# Side-chain choices in a minibinder for a DUF3037 protein

The target is a DUF3037 domain-containing protein from Actinomycetes: MKIPYEYAVIQAVPRIERGELINVGVVLYCQRQDFLDARTHLDPDRLRALDPAADVPAIGAALAAWGRTCAGGGPSAGMKLGERFRWLVAPRSTILRAGPVHMGLAEDPAAELERLADLLVR

The starting binder has 72 residues: MTEDEEEALVQKMSRAFNIRHYEIMAAGGPEADAQILALFAKIQQFMHLVYKLMDEEEARRAARKKKNGGNN

Co-folded model of the target and the binder:
């Protein structure tokens, strides 16, 4: 049985003034299955093509924090999963940000997250 | 509503919300963040509706299965 979920692509904008971006992850929330997780992939060559001076280790560390937030770490500790998702996808003026929230149906949220990461990021 | 019709509705609404999101970003201005947050609230309302429709369909399927099983 398919169940509804929400996802957003995590985007890196290495030079905010240029507005160029690359997809570096997906975060997915499924309320019915109490599921919130992320998959990330940071390609240093793609980042450096947009900004030769990009601080790849710092961007990588910031990206890892998204996964920790899904697991309940960081400033969102104590929040319900839906609140964490909304916090993660909230508008930001940072190098890492979420794109729009998309909705879909899937039988298995974890498998759908992997599928979306393969399709949109890797 | 069939499963295929539910999926089509969800996809159509997902696209509509995304278009609205891009419209807000393109317009920009001091209200853009608040408008995105209001859009998120509308997405949550729609998701709640989808869950209700699915629960009603599940109840109908369970009732039909009980009726069909009684015919055996």
């Amino acid at each position: 049985m398919k169940i509804p979920y929400e996802y957003a692509v995590i985007q890196a904008v290495p030079r905010i003034e240029r507005g160029e971006l690359i997809n570096v992850g997906v975060v997915l929330y499924c309320q019915r299955q109490d599921f919130l997780d992320a998959r990330t992939h940071l390609d240093p060559d793609r980042l450096r093509a947009l900004d030769p001076a990009a601080d790849v280790p710092a961007i990588g560390a910031a990206l890892a924090a998204w996964g920790r937030t899904c697991a309940g770490g960081g400033p969102s500790a104590g929040m319900k999963l839906g609140e964490r998702f909304r916090w993660l996808v909230a508008p930001r003026s940072t190098i890492l940000r979420a794109g729009p929230v998309h909705m879909g149906l899937a039988e298995d949220p974890a498998a759908e997250l992997e599928r979306l990461a393969d399709l949109l990021v890797r | 509503m069939t499963e295929d019709e539910e999926e089509a509705l969800v996809q159509k609404m997902s696209r509509a919300f995304n278009i609205r999101h891009y419209e807000i970003m393109a317009a920009g201005g001091p209200e853009a963040d608040a408008q995105i947050l209001a859009l998120f609230a509308k997405i949550q309302q729609f998701m709640h509706l989808v869950y209700k429709l699915m629960d009603e369909e599940e109840a109908r399927r369970a009732a039909r299965k009980k009726k069909n099983g009684g015919n055996n």

The site spans target strands carrying Pro4 to Glu6 and His102 to Leu105, a helix carrying Arg86 and Val89, and nearby loops. The binder's first helix follows target Pro100 to Leu105, while its second runs from target Pro91 past Met103 to Arg32.

All structures and binding outcomes here are computed predictions, not measurements. Each candidate is compared with the parent, the best design so far, and its mutations carry forward only if it becomes the new parent.

1. What happens when binder glutamate 6 changes to isoleucine and glutamine 11 to methionine? The candidate is predicted to bind better and becomes the parent. Ile6 loses a faint contact with target Leu105, while Met11 newly brushes target Met103 and Gly104. Such marginal contacts do not explain the gain.

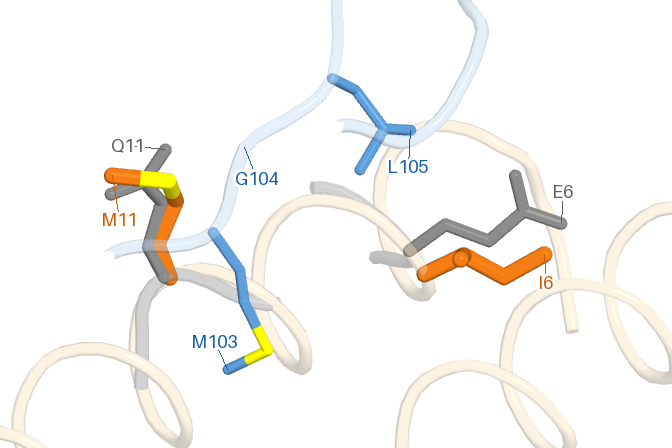
Glutamate 6 to isoleucine and glutamine 11 to methionine near target Met103, Gly104 and Leu105, with old side chains gray, new ones orange and target residues blue. Only one of the repeated predictions is pictured each time, with dashes for its possible hydrogen bonds; the text goes by what most predictions agree on, which may be fewer bonds.

2. How does the binder fare with asparagine 18 to histidine and histidine 21 to arginine? It is predicted to bind far worse. His18 still touches target His102 but lacks asparagine's hydrogen bond to it, and binder Tyr22, Asp33 and Leu37 lose their proline contacts. These losses may outweigh the gains, which include a hydrogen bond from Arg21 to the backbone of target Ala98.

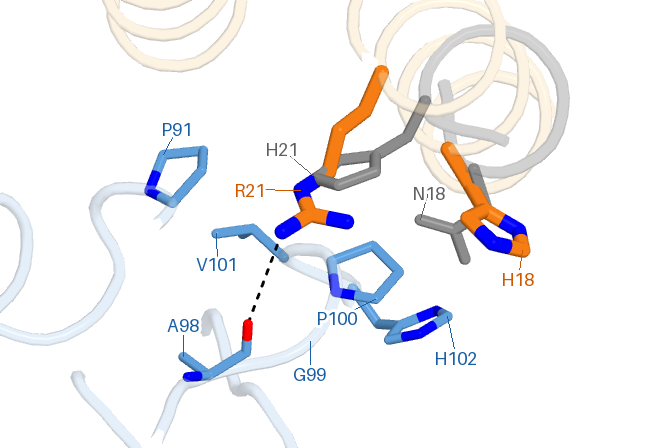
Asparagine 18 to histidine and histidine 21 to arginine, with target Ala98 to His102.

3. What follows from phenylalanine 40 to leucine and methionine 54 to valine? The pair is predicted to be beneficial, making this the parent. Both smaller side chains keep their target partners: Val89 and Val101 for Leu40, Met1 and Pro4 for Val54. Binder Tyr51 gains hydrogen bonds to the target backbone and Glu58 a salt bridge to target Arg32, so the helix may sit more snugly.

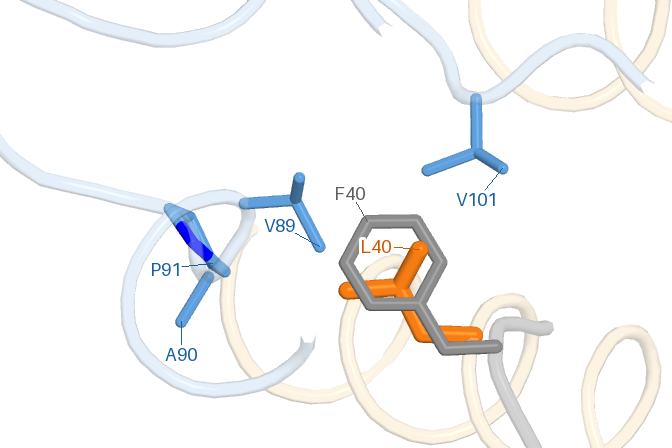
Phenylalanine 40 to leucine, beside target Val89 and Val101.

4. Does valine 54 to tryptophan, with aspartate 55 to isoleucine, alter binding? The predicted effect is neutral. Trp54 reaches additional target residues and hydrogen-bonds to the backbone of target Lys2, but Ile55 gives up the salt bridge to target Arg32. Gain and loss may cancel.

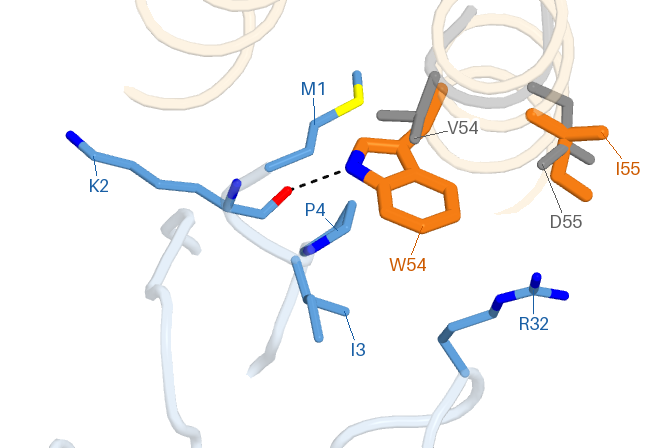
Valine 54 to tryptophan and aspartate 55 to isoleucine, with target Met1 to Pro4 and Arg32.

5. What comes of tyrosine 51 to isoleucine and glycine 69 to lysine? They are predicted to be harmless. Ile51 loses tyrosine's hydrogen bonds yet still rests against target Gln31 and Arg32, suggesting that packing suffices here. Binder position 69 has no lasting contact either way.

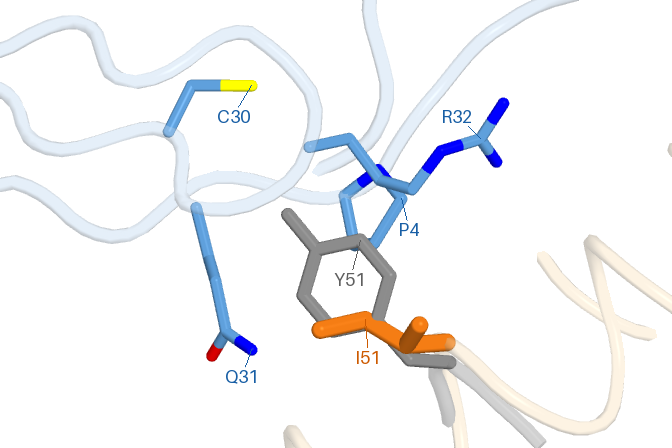
Tyrosine 51 to isoleucine, near target Pro4, Gln31 and Arg32.

6. How do glutamate 3 to glutamine and valine 10 to methionine compare with the parent? This candidate is predicted to bind worse. Gln3 keeps the hydrogen bond to target Lys2's backbone but loses the packing against target Met1 and Lys2. The longer Met10 adds a contact with target Pro4. Lost charge or added bulk could be responsible.

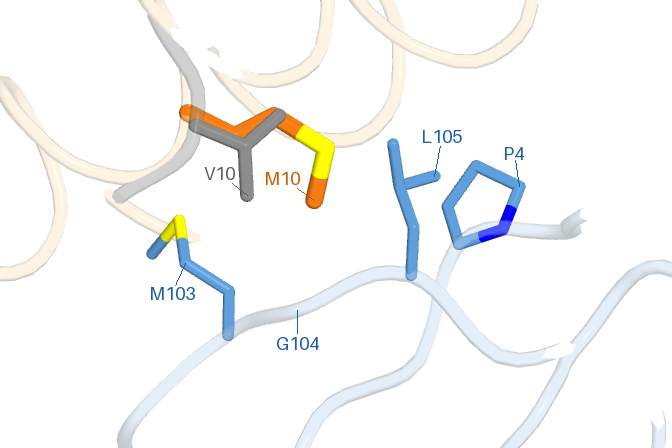
Valine 10 to methionine, with target Pro4 and Met103 to Leu105.

7. What is the effect of glutamate 7 to tyrosine and leucine 40 to tryptophan? It is predicted to be strongly deleterious. Tyr7 cannot keep the salt bridge to target Lys2, and Trp40 trades target Val89 for Arg86. The missing charge pair and the large ring are both plausible causes.

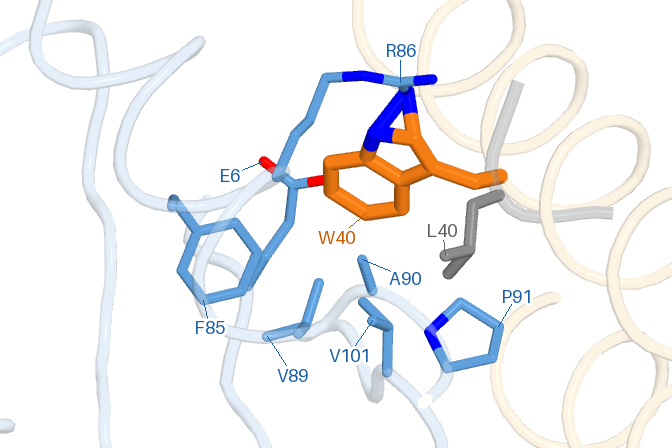
Leucine 40 to tryptophan, among target Arg86, Val89 and Val101.

8. What about methionine 25 to glutamate with leucine 40 to methionine? Predicted binding is about the same. Binder position 25 holds no stable contact in either form. Met40 keeps target Val89 and exchanges Val101 for Ala90, so a flexible nonpolar chain seems acceptable.

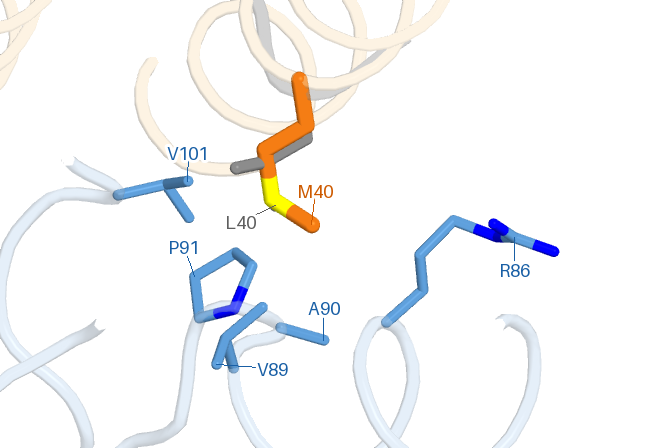
Leucine 40 to methionine, beside target Val89, Ala90 and Val101.

9. Do isoleucine 36 to leucine and tyrosine 51 to histidine make a difference? They are predicted to be neutral. Leu36 still covers target Pro91. His51 retains the packing against target Pro4, Gln31 and Arg32 without tyrosine's hydrogen bonds, which again look dispensable.

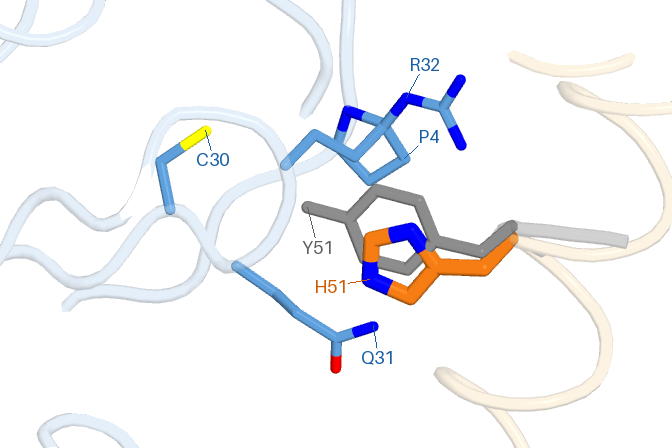
Tyrosine 51 to histidine, with target Pro4, Gln31 and Arg32.

10. How does binding respond to serine 14 to lysine and aspartate 55 to threonine? It is predicted to be far worse. Lys14 touches target His102 and Met103 but loses serine's hydrogen bond to the Met103 backbone, while Thr55 only grazes target Arg32. Candidate 4 tolerates losing the Asp55 salt bridge, so suspicion falls on Lys14, though it is not tested alone.

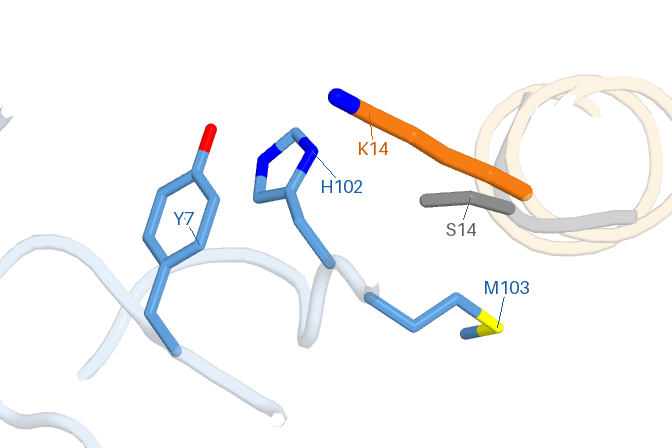
Serine 14 to lysine, near target His102 and Met103.

11. Where do valine 10 to isoleucine and leucine 37 to phenylalanine lead? The mutations are predicted to be harmless. Ile10 lies along target Met103 to Leu105 as valine does, and Phe37 keeps target Pro91 while adding Ala90. Both preserve nonpolar packing.

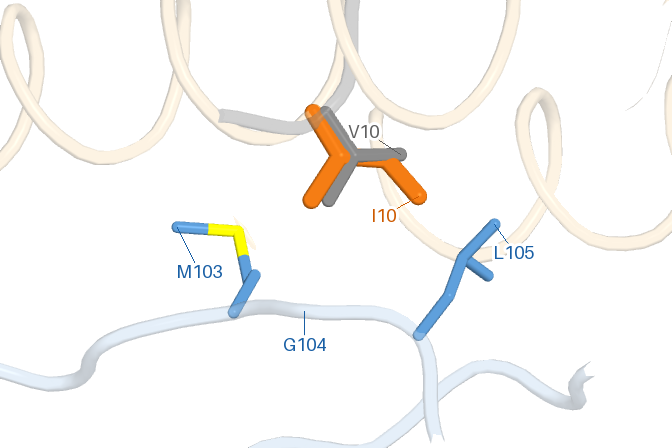
Valine 10 to isoleucine, along target Met103 to Leu105.

12. What results from glutamate 3 to valine and aspartate 33 to phenylalanine? The pair is predicted to be very harmful. In the parent, Glu3 engages target Met1 and Lys2, and Asp33 meets target Pro91. The candidate cannot be placed reliably on the target, so its contacts offer no explanation.

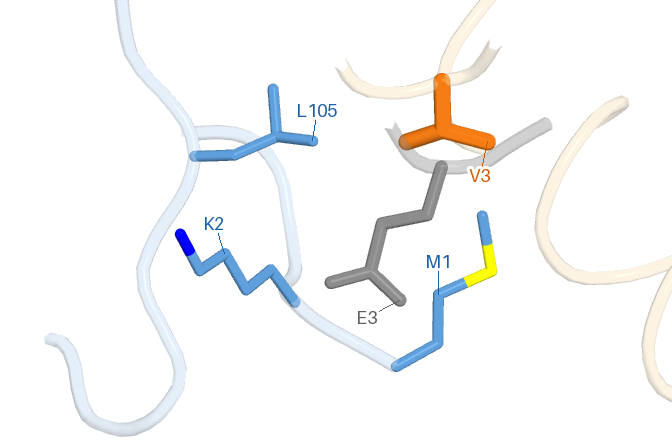
Glutamate 3 to valine, laid onto the parent's pose near target Met1, Lys2 and Leu105.

13. How do histidine 21 to tryptophan and glutamine 44 to aspartate fare? They are predicted to be neutral. Trp21 keeps target Pro100 and adds Gly99. Asp44 gains a salt bridge with target Arg86 but lies near target Glu6, where repulsion may offset the attraction.

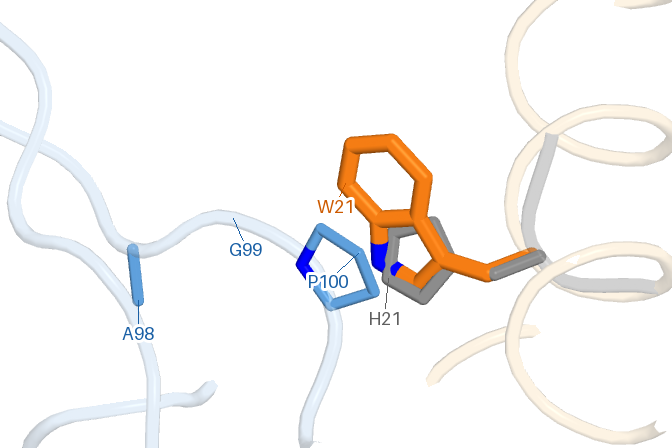
Histidine 21 to tryptophan, beside target Ala98 to Pro100.

14. What happens with aspartate 33 to serine and leucine 37 to isoleucine? The candidate is predicted to bind far worse. Both positions now merely skim target Pro91, and binder Gln44 loses target Arg86. Shorter or differently branched side chains may loosen this end of the helix.

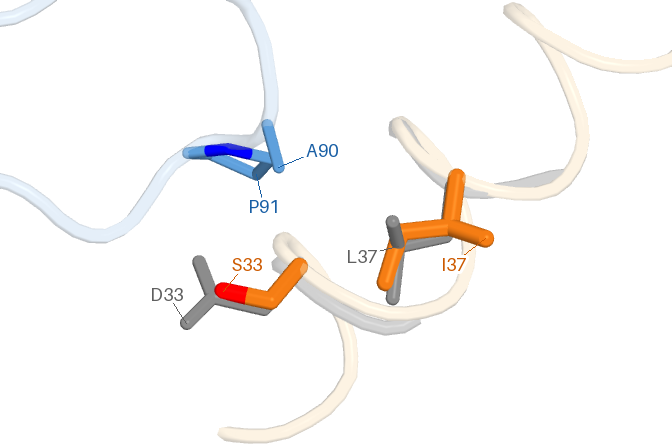
Aspartate 33 to serine and leucine 37 to isoleucine, with target Ala90 and Pro91.

15. Does methionine 13 to phenylalanine, with arginine 61 to valine, shift the outcome? Predicted binding is essentially unchanged. Phe13, like methionine, only brushes target Met103, and Val61 loses a faint contact with target Met1. Both positions appear peripheral.

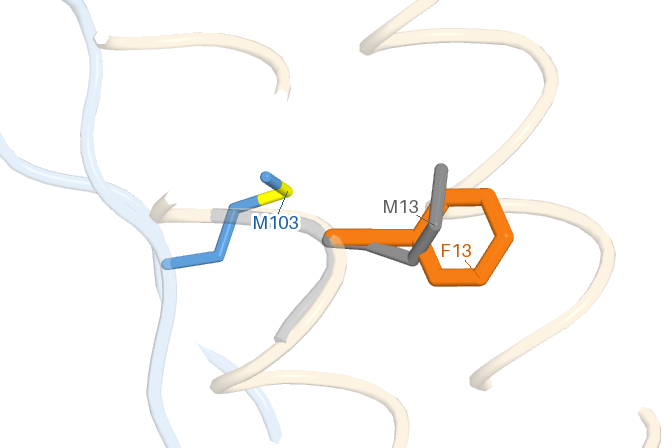
Methionine 13 to phenylalanine, near target Met103.

16. What do aspartate 33 to tyrosine and glutamate 58 to isoleucine bring? They are predicted to be strongly deleterious. Tyr33 leaves target Pro91, and Ile58 loses both target Met1 and the salt bridge to target Arg32. The binder shifts, and its Asn18 no longer hydrogen-bonds to target His102. Either mutation could drive the movement.

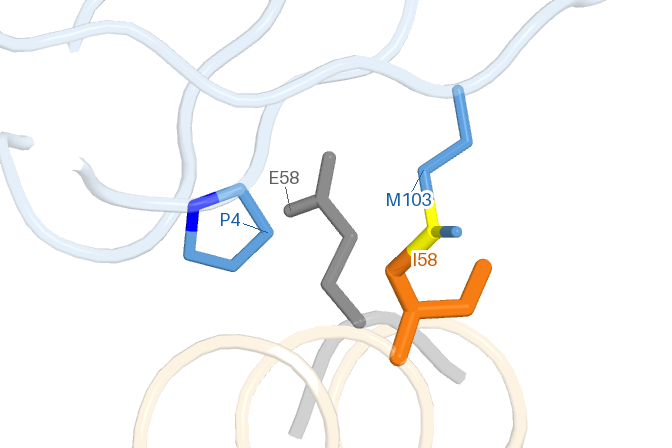
Glutamate 58 to isoleucine, with the parent laid onto the new pose and target Pro4 and Met103 drawn.

17. How does leucine 40 to tyrosine perform with phenylalanine 46 to leucine? The combination is predicted to bind worse. Tyr40 keeps target Val89 and Val101, and Leu46 keeps target Met103, though binder Val54 loses target Pro4. The contacts explain little, but the result fits a preference against rings at binder position 40.

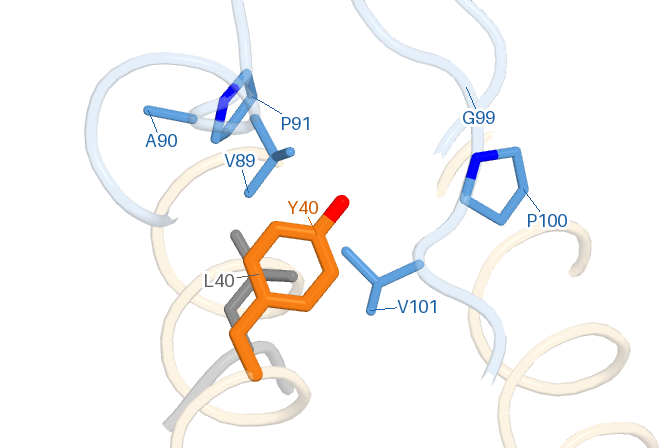
Leucine 40 to tyrosine, beside target Val89 and Val101.

The best design is candidate 3, which carries Ile6, Met11, Leu40 and Val54 and is predicted to bind far better than the start: MTEDEIEALVMKMSRAFNIRHYEIMAAGGPEADAQILALLAKIQQFMHLVYKLVDEEEARRAARKKKNGGNN

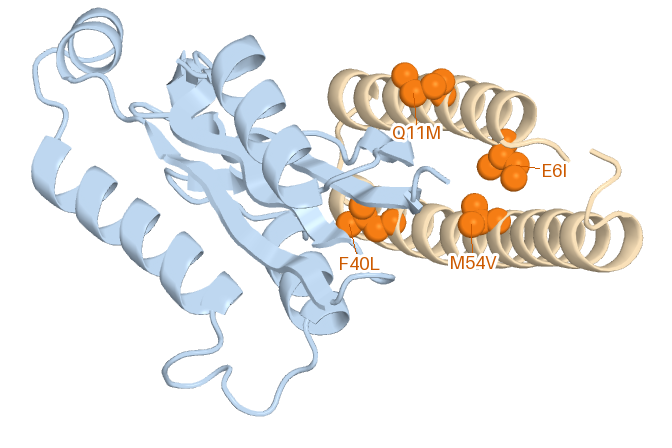
The final complex, with the target pale blue, the binder pale orange and side chains that differ from the start as orange spheres.

The predictions favor a nonpolar binder core, with Val10, Phe17, Ile43, Phe46 and Met47 around target Met103, and Val50 and Val54 on target Pro4. At binder position 40, facing target Val89 and Val101, they favor leucine or methionine over aromatic rings. Binder positions 36, 51 and 54 accept alternatives that preserve packing.

Around that core, the favored binder keeps short hydrogen-bonding side chains, Ser14 and Asn18, against target Met103 and His102. It places acidic Glu3 and Glu7 by target Lys2, Glu58 by target Arg32, and Asp33 and Leu37 on target Pro91. The predictions argue against enlarging Ser14 or Asn18, removing those glutamates, and especially replacing Asp33, since every candidate that does so is predicted to bind far worse. Because the mutations come in pairs, each single-position preference remains an inference.